# Fitting a helical minibinder to a KilA-N domain-containing protein

A tryptophan on one of the target's helices is the landmark of this site, with a glutamine beside it and phenylalanines nearby. The target is a KilA-N domain-containing protein from Bacteroidales, and the binder is a 76-residue miniprotein that meets it with two helices. All structures and binding effects described here are predicted by computation; none is measured in a laboratory.

Target sequence: MPTRKPKKSFEMKKVNGIEIRQRLSDGYMDAMAICDACDKDFADYIQIRFTKRFLVELSRDTGINESDLIQKEDGVDEIWVHPQIAINLAQWASPKLAVIIPKWALEWSIKSAKTMEPTEKPKFVSSSGVKFEDIDPSFAAMISKAAKFNPDEDNTEP

Starting binder: DDDDKEDDKEMRRFFKRRNNRAIRRLEYLKEKAKKSSSEKSKKIVKELSEILEILYKQRKFYERIAQKDDDEDDDQ

In silico complex, binder last:
Amino acid sequence: MPTRKPKKSFEMKKVNGIEIRQRLSDGYMDAMAICDACDKDFADYIQIRFTKRFLVELSRDTGINESDLIQKEDGVDEIWVHPQIAINLAQWASPKLAVIIPKWALEWSIKSAKTMEPTEKPKFVSSSGVKFEDIDPSFAAMISKAAKFNPDEDNTEP
Amino acid sequence: DDDDKEDDKEMRRFFKRRNNRAIRRLEYLKEKAKKSSSEKSKKIVKELSEILEILYKQRKFYERIAQKDDDEDDDQ
Repeated sequence: MPTRKPKKSFEMKKVNGIEIRQRLSDGYMDAMAICDACDKDFADYIQIRFTKRFLVELSRDTGINESDLIQKEDGVDEIWVHPQIAINLAQWASPKLAVIIPKWALEWSIKSAKTMEPTEKPKFVSSSGVKFEDIDPSFAAMISKAAKFNPDEDNTEP
Repeated sequence: DDDDKEDDKEMRRFFKRRNNRAIRRLEYLKEKAKKSSSEKSKKIVKELSEILEILYKQRKFYERIAQKDDDEDDDQ
């Protein structure tokens, strides 16, 4: 008799019809999906000298070997990267993602930290637990505006 | 596009510029959110501040790399 069903092992958000996932175990993000969402090739990103030098600095800061910062999964053509690498990749891949990816990485980390206080009942039906952005549409709209922010428009109406 | 023709230094400037744009966009959002005193706006300001700290850390990485490029011998 199976004793339990596996719990959700990823968080996910969609961009351009592509699911960008984050592993719940370590926060690592699906770099191939980020690239696919932007019509980019991860091989081009990793060959950039600046990328290699960023990996060195991140490795020193975290104490994680470079080979563990980028993890290739055999058989499924998946590459999982440290959240700081995902953010650096987003800087290269798309200005829109350069704002959004950091927010998603933080949101997932914050939600993990908040599981320590279950004293309040949710005021919303949790049937839409697939996307947490759906709970705060004004914030999602602000992020979309920030991704299109132009200094010339900053002095005018929103 | 065309302003990224130079080698590694242009890519370094490109990444730095992209990170700075993300920072400026989030700082803009934070200033807009500060104009409201609602509890929802206060939570947004706090989240934006935490996201900005991540991007400031990346800016420091980019600046450290730039310094090493100039000197080849950045004191560690």

Each round edits the incumbent, the best design so far. Edits are always in the binder, and target residues are identified as such.

## Along helix 1 and across to helix 2

Round 1 makes D8->L + K40->R, and predicted binding is essentially unchanged. In helix 1, D8 forms a salt bridge with target R49 and a hydrogen bond to the backbone of target F50. Leucine gives up both and rests against target R49, F50 and R53. In helix 2, R40 finds a salt bridge with target D136, where lysine has no steady partner. Gains and losses may cancel, and the starting design stays.

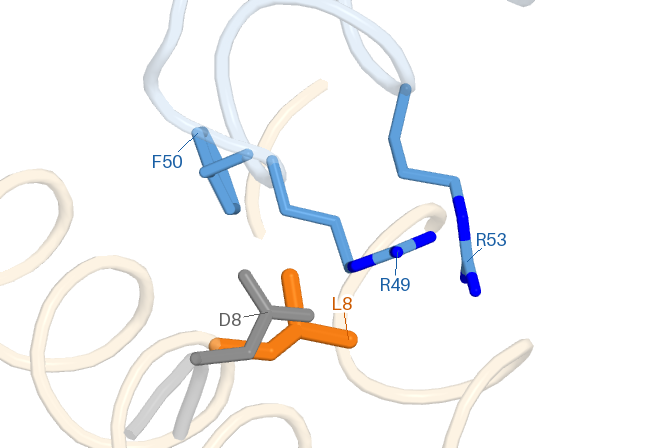
D8->L beside target R49, F50 and R53, with the old binder laid onto the new pose, the old side chain gray, the new one orange and target residues blue. Throughout, dashed lines are the polar contacts of just the one model drawn; the text goes by what most predictions agree on, which may be fewer bonds.

Round 2, A22->K + Y28->F, is predicted to destabilize the complex greatly. These helix 1 residues originally lie against target A98 and F149, respectively. The edited binder cannot be placed reliably, so there are no new contacts to read. A long, charged lysine may not fit where alanine does, but the missing tyrosine hydroxyl could also matter. Both edits are dropped.

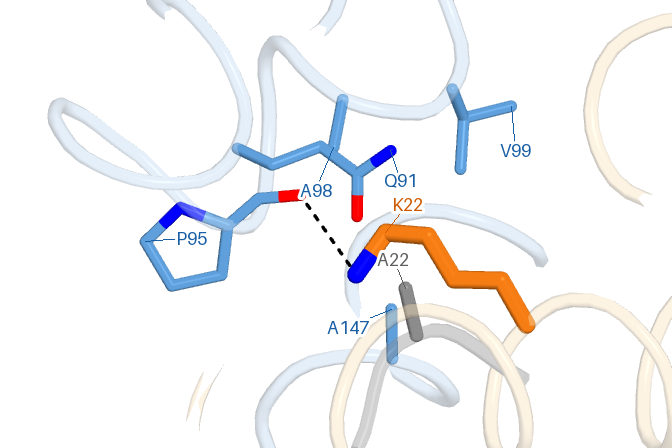
A22->K with target Q91, P95, A98, V99 and A147.

In round 3, R18->L + R25->A makes the modelled interaction much weaker. Both helix 1 arginines donate hydrogen bonds to the target backbone, R18 at target Q91 and W92, and R25 at target A146. Leucine and alanine side chains cannot do this, a plausible reason why no dependable pose emerges. The arginines stay.

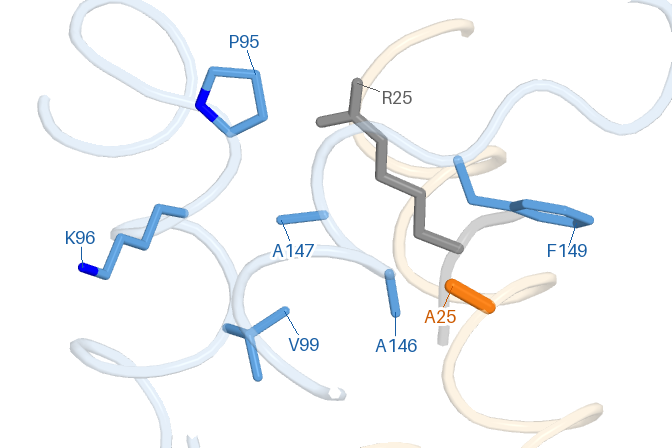
R25->A with target P95, V99, A146, A147 and F149.

Round 4 tries L29->R, which is expected neither to help nor to hurt. Leucine sits against a nonpolar patch formed by target M142, I143 and A146. Arginine only grazes target D154 and N155, the binder shifts, and R25 stops leaning on target A146. The contacts do not explain why these losses are tolerated, and the edit is not kept.

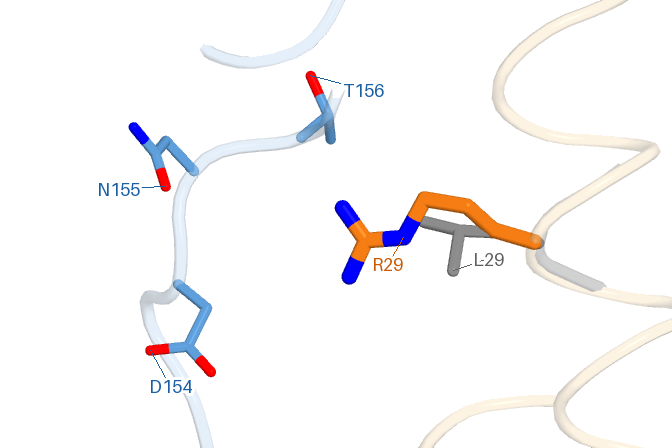
L29->R near target D154, N155 and T156, with the old binder laid onto the new pose.

Round 5 pairs F15->M + R25->E, leaving predicted binding about the same. The F15 ring nestles among target Y45, I48, F50, N88, Q91 and W92. Methionine keeps all but target Y45 and I48, while E25 has no lasting partner. As the pose shifts, binder M11 reaches target F50 and W92, which may compensate. The incumbent stands.

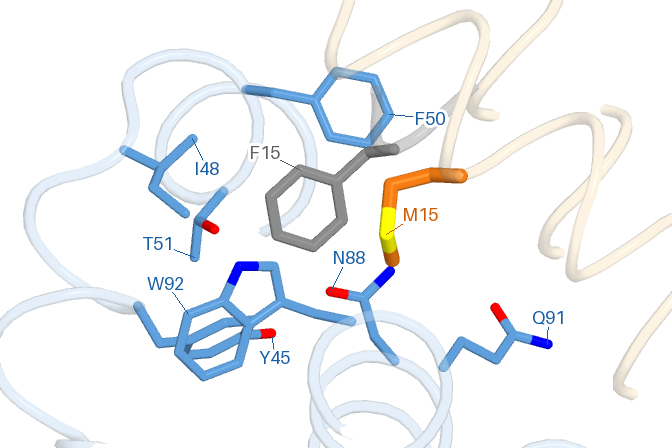
F15->M among target Y45, I48, F50, N88, Q91 and W92.

With R18->Y + K68->R in round 6, predicted binding is sharply reduced, and the binder's placement becomes uncertain. Arginine at 68 could in principle preserve the lysine's salt bridge from helix 2 to target E57, whereas tyrosine cannot reproduce arginine's array of hydrogen bond donors. Suspicion falls on position 18, though the pair cannot prove it. Neither edit is kept.

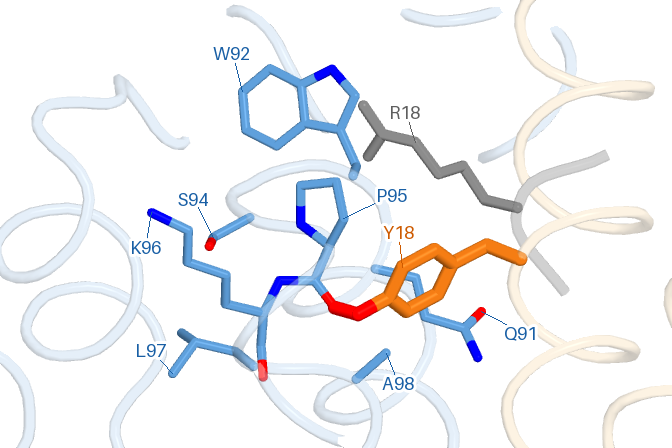
R18->Y with target Q91, W92, S94 and P95.

## The nonpolar faces of the helices

Round 7 introduces L48->F + I51->Y in helix 2 and is expected to hurt badly. F48 keeps leucine's contact with target F139 and adds target F132. I51 lies against target K103 and L106; tyrosine trades the latter for target P102 and hydrogen bonds to the backbone of target V99. The contacts alone do not explain the loss, though the larger rings may crowd the interface. Both are discarded.

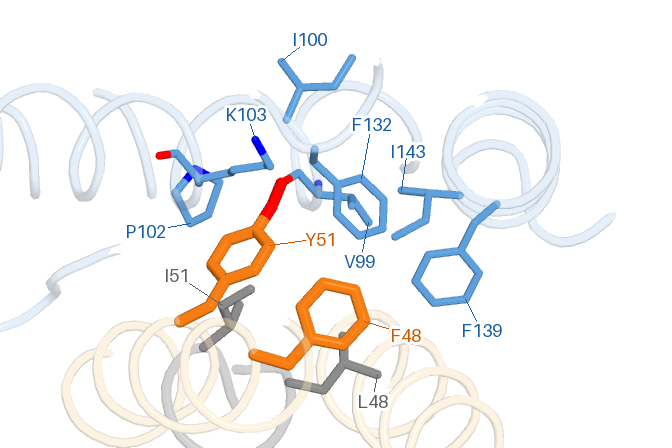
L48->F + I51->Y with target V99, P102, K103, F132 and F139.

In round 8, F15->L + L55->T leaves the modelled interaction far weaker. The edits remove the ring beside target W92 and put a small polar residue where L55 meets target P102. Thinner nonpolar packing on both helices is a reasonable guess, but there is no trustworthy pose to check it against. The starting design remains.

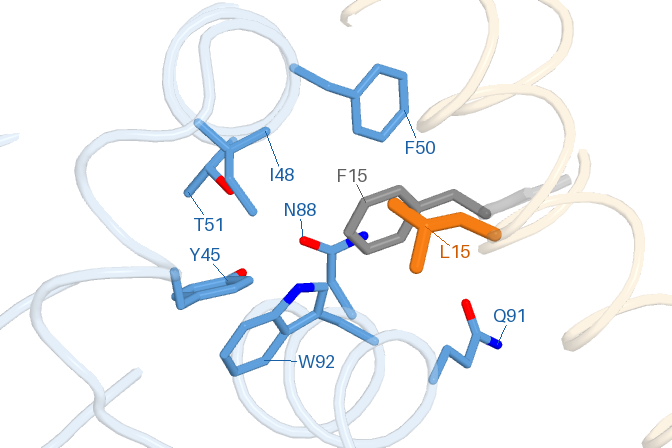
F15->L among target Y45, I48, F50, N88, Q91 and W92.

Round 9, F61->L, is predicted to stabilize the complex. From helix 2, leucine touches the same target residues as phenylalanine: F54, E57, L58 and D61. The gain belongs to this edit, although the contacts do not reveal why. Perhaps a smaller aliphatic group fits this partly acidic surface more comfortably. This design becomes the incumbent.

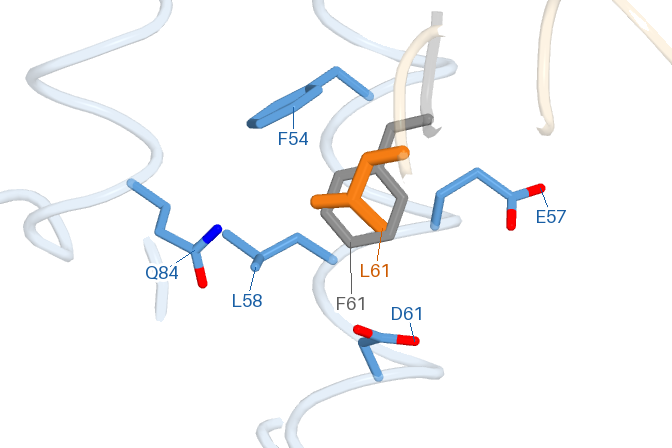
F61->L with target F54, E57, L58 and D61.

Round 10 combines F15->L + I44->H, and predicted binding is reduced. L15 retains target F50, Q91 and W92 but no longer reaches target Y45 or N88. I44 has no steady contact in this incumbent, while histidine hydrogen bonds to target S138 and touches target M142. As in round 8, leucine may underfill the space at 15, but again a second edit shares the suspicion. Both are dropped.

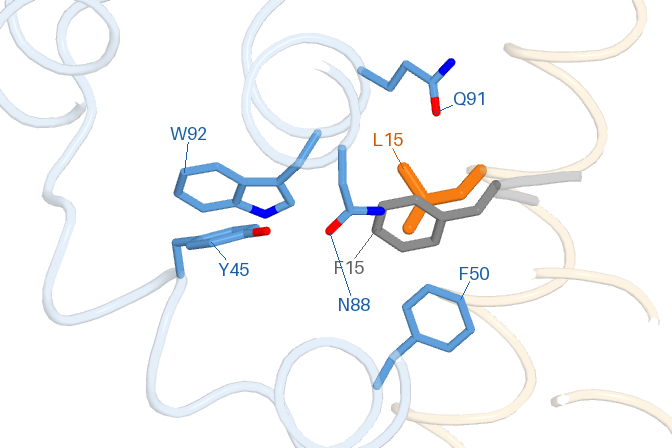
F15->L with target Y45, F50, N88, Q91 and W92.

## Charges in the middle of helix 2

Round 11 swaps charges with E53->K + K57->E, and the modelled interaction gets stronger. Binder position 53 has no regular target contact before or after, and position 57 only brushes target Q84 in either form. Elsewhere, binder E47 gains contact with target F132. The effect may be indirect, through the charge pattern along the helix. Both edits join L61 in the incumbent.

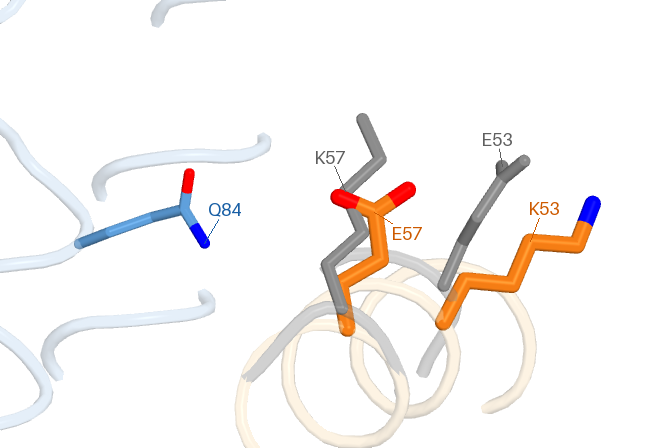
E53->K + K57->E with target Q84.

## Helix 1 around the target's tryptophan

Round 12 applies F15->M + R25->E to this newer incumbent, where it is predicted to destabilize the complex. Methionine again loses target Y45 and I48, and glutamate forfeits hydrogen bonds to the backbone of target A146 and A147. The pose shifts and M11 gains contacts as in round 5, but binder E47 now loses target F132. The pair is rejected; edits tolerated in one background can be costly in another.

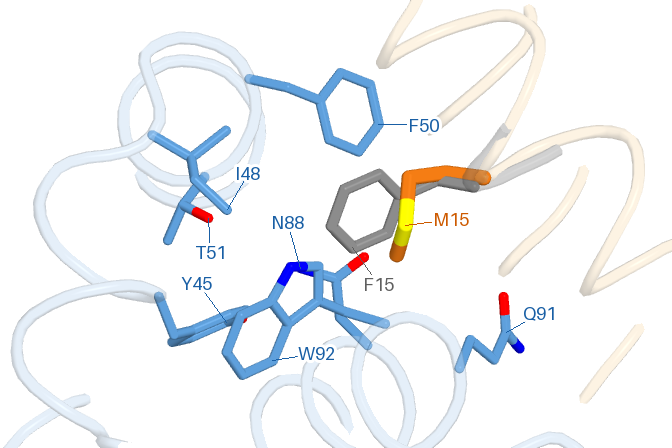
F15->M with target Y45, I48, F50, N88, Q91 and W92.

In round 13, R18->Y + K43->R greatly reduces predicted binding. Tyrosine still lies against target P95 but loses arginine's packing and backbone hydrogen bond at target Q91. In helix 2, K43 only skims target I135, and R43 has no steady partner. Position 18 looks the likelier cause, consistent with round 6. Neither edit carries forward.

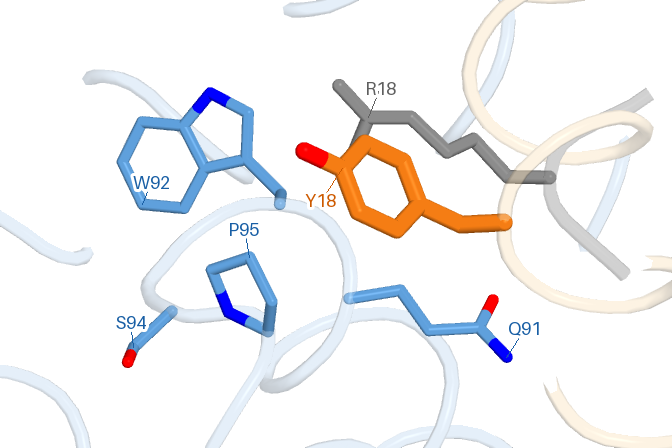
R18->Y beside target Q91, W92, S94 and P95.

Round 14 tests D8->Q, and the modelled interaction holds about level. Glutamine stays against target R49 and adds a hydrogen bond to its backbone, while binder E72 gains salt bridges with target R49 and R53. These additions bring no clear benefit, perhaps because water competes for such polar groups. D8 stays.

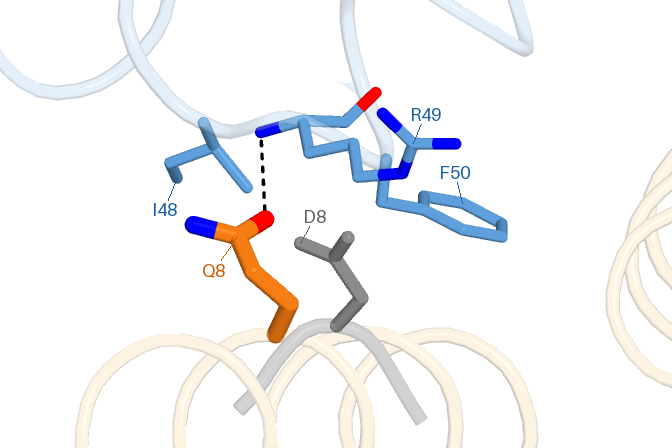
D8->Q with target I48, R49 and F50.

Round 15 makes R18->T, which is expected to hurt. Threonine touches target Q91 but loses both the hydrogen bond to its backbone and the contact with target P95. New contacts between binder Y62 and target Q91 do not make up the difference. This single edit isolates position 18 and suggests that arginine's reach and donor groups matter there. R18 is retained.

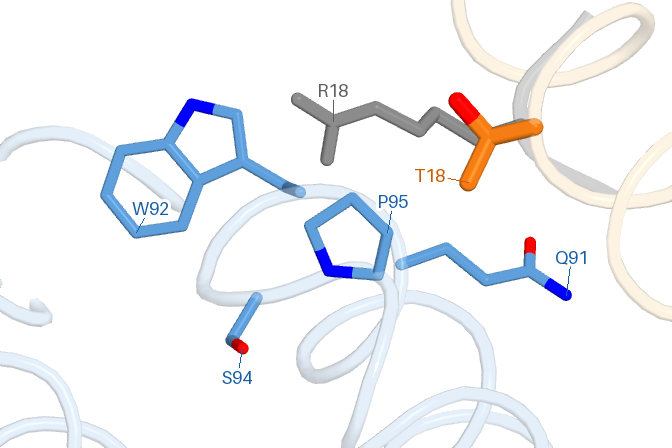
R18->T with target Q91, W92, S94 and P95.

## Toward the ends of helix 2

With D69->N in round 16, predicted binding is effectively unchanged. A salt bridge with target R53 gives way to a hydrogen bond and packing against the same residue. Negative charge at 69 therefore seems dispensable, but the incumbent stays as it is.

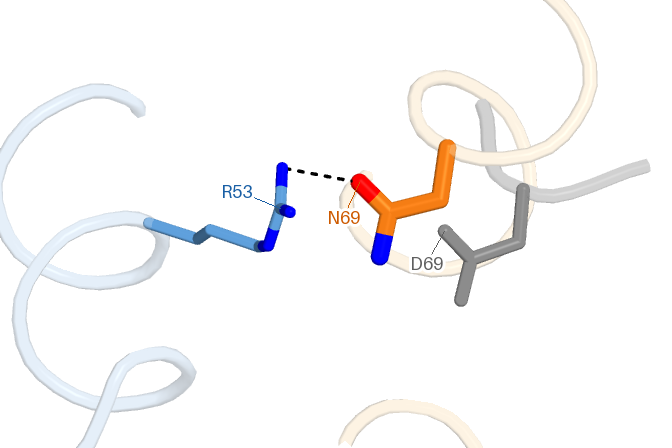
D69->N beside target R53.

Round 17, E47->L + D69->L, is predicted to stabilize the complex. E47 lies against target F132 and F139, while L47 settles among target V130, I135 and F139. Leucine plausibly suits this oily patch because it has no charge to pull out of water. L69 replaces the salt bridge to target R53 with packing, and binder I54 gains contacts with target Q84 and V125. Neither edit can take sole credit, and both enter the incumbent.

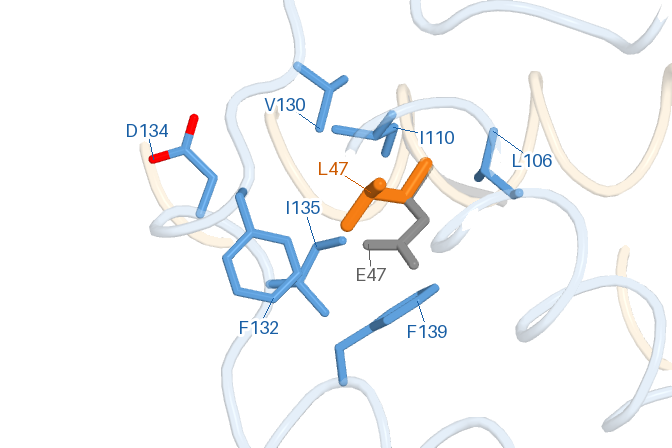
E47->L with target V130, F132, I135 and F139.

Round 18 tries S49->T, and the modelled interaction is about as strong as before. Neither side chain holds a contact with the target, which fits the neutral result despite small rearrangements elsewhere. S49 stays.

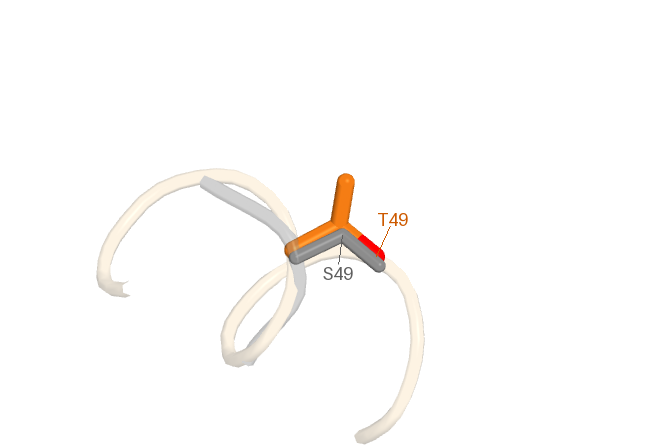
S49->T, with no target residue close enough to be drawn.

## The interface as a whole

The best design is the one from round 17, carrying E47->L + E53->K + K57->E + F61->L + D69->L. Its predicted binding is greatly improved over the start, and its interface is modelled with confidence.

Final binder: DDDDKEDDKEMRRFFKRRNNRAIRRLEYLKEKAKKSSSEKSKKIVKLLSEILKILYEQRKLYERIAQKLDDEDDDQ

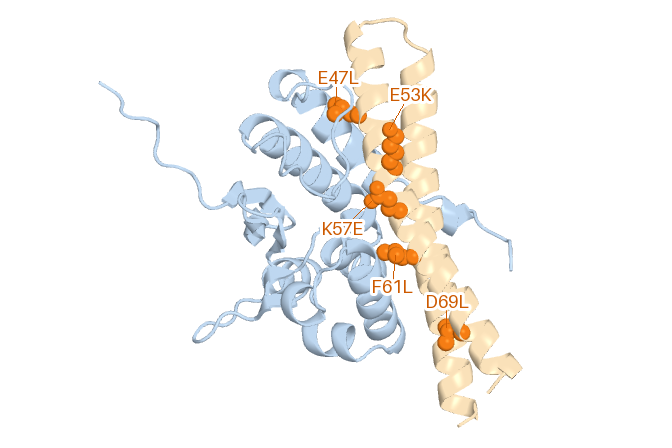
The whole final complex, with the target pale blue, the binder pale orange and side chains that differ from the start as orange spheres.

On helix 1, the predictions favor phenylalanine at 15, against target F50, N88, Q91 and W92, and arginines at 18 and 25 that hydrogen bond to the target backbone. The evidence is firmest for R18, since F15 and R25 change only in paired edits.

On helix 2, they favor aliphatic side chains of moderate size: L47 and L48 by target F139, I51 and L55 by target P102, L61 by target F54 and L58, and L69 along target R53. Binder Y62 and I65 cover target F50 and F54 but remain untested. Binder K53 and E57 are favored as a pair, despite having little direct contact.

The predictions argue against shortening R18 or replacing it with a ring, enlarging 48 and 51 together into aromatics, shrinking 15 and 55 together, and combining lysine at 22 with phenylalanine at 28. Overall, they favor well-fitted nonpolar side chains and arginines that reach the target backbone, and they give no assurance that an added contact will help.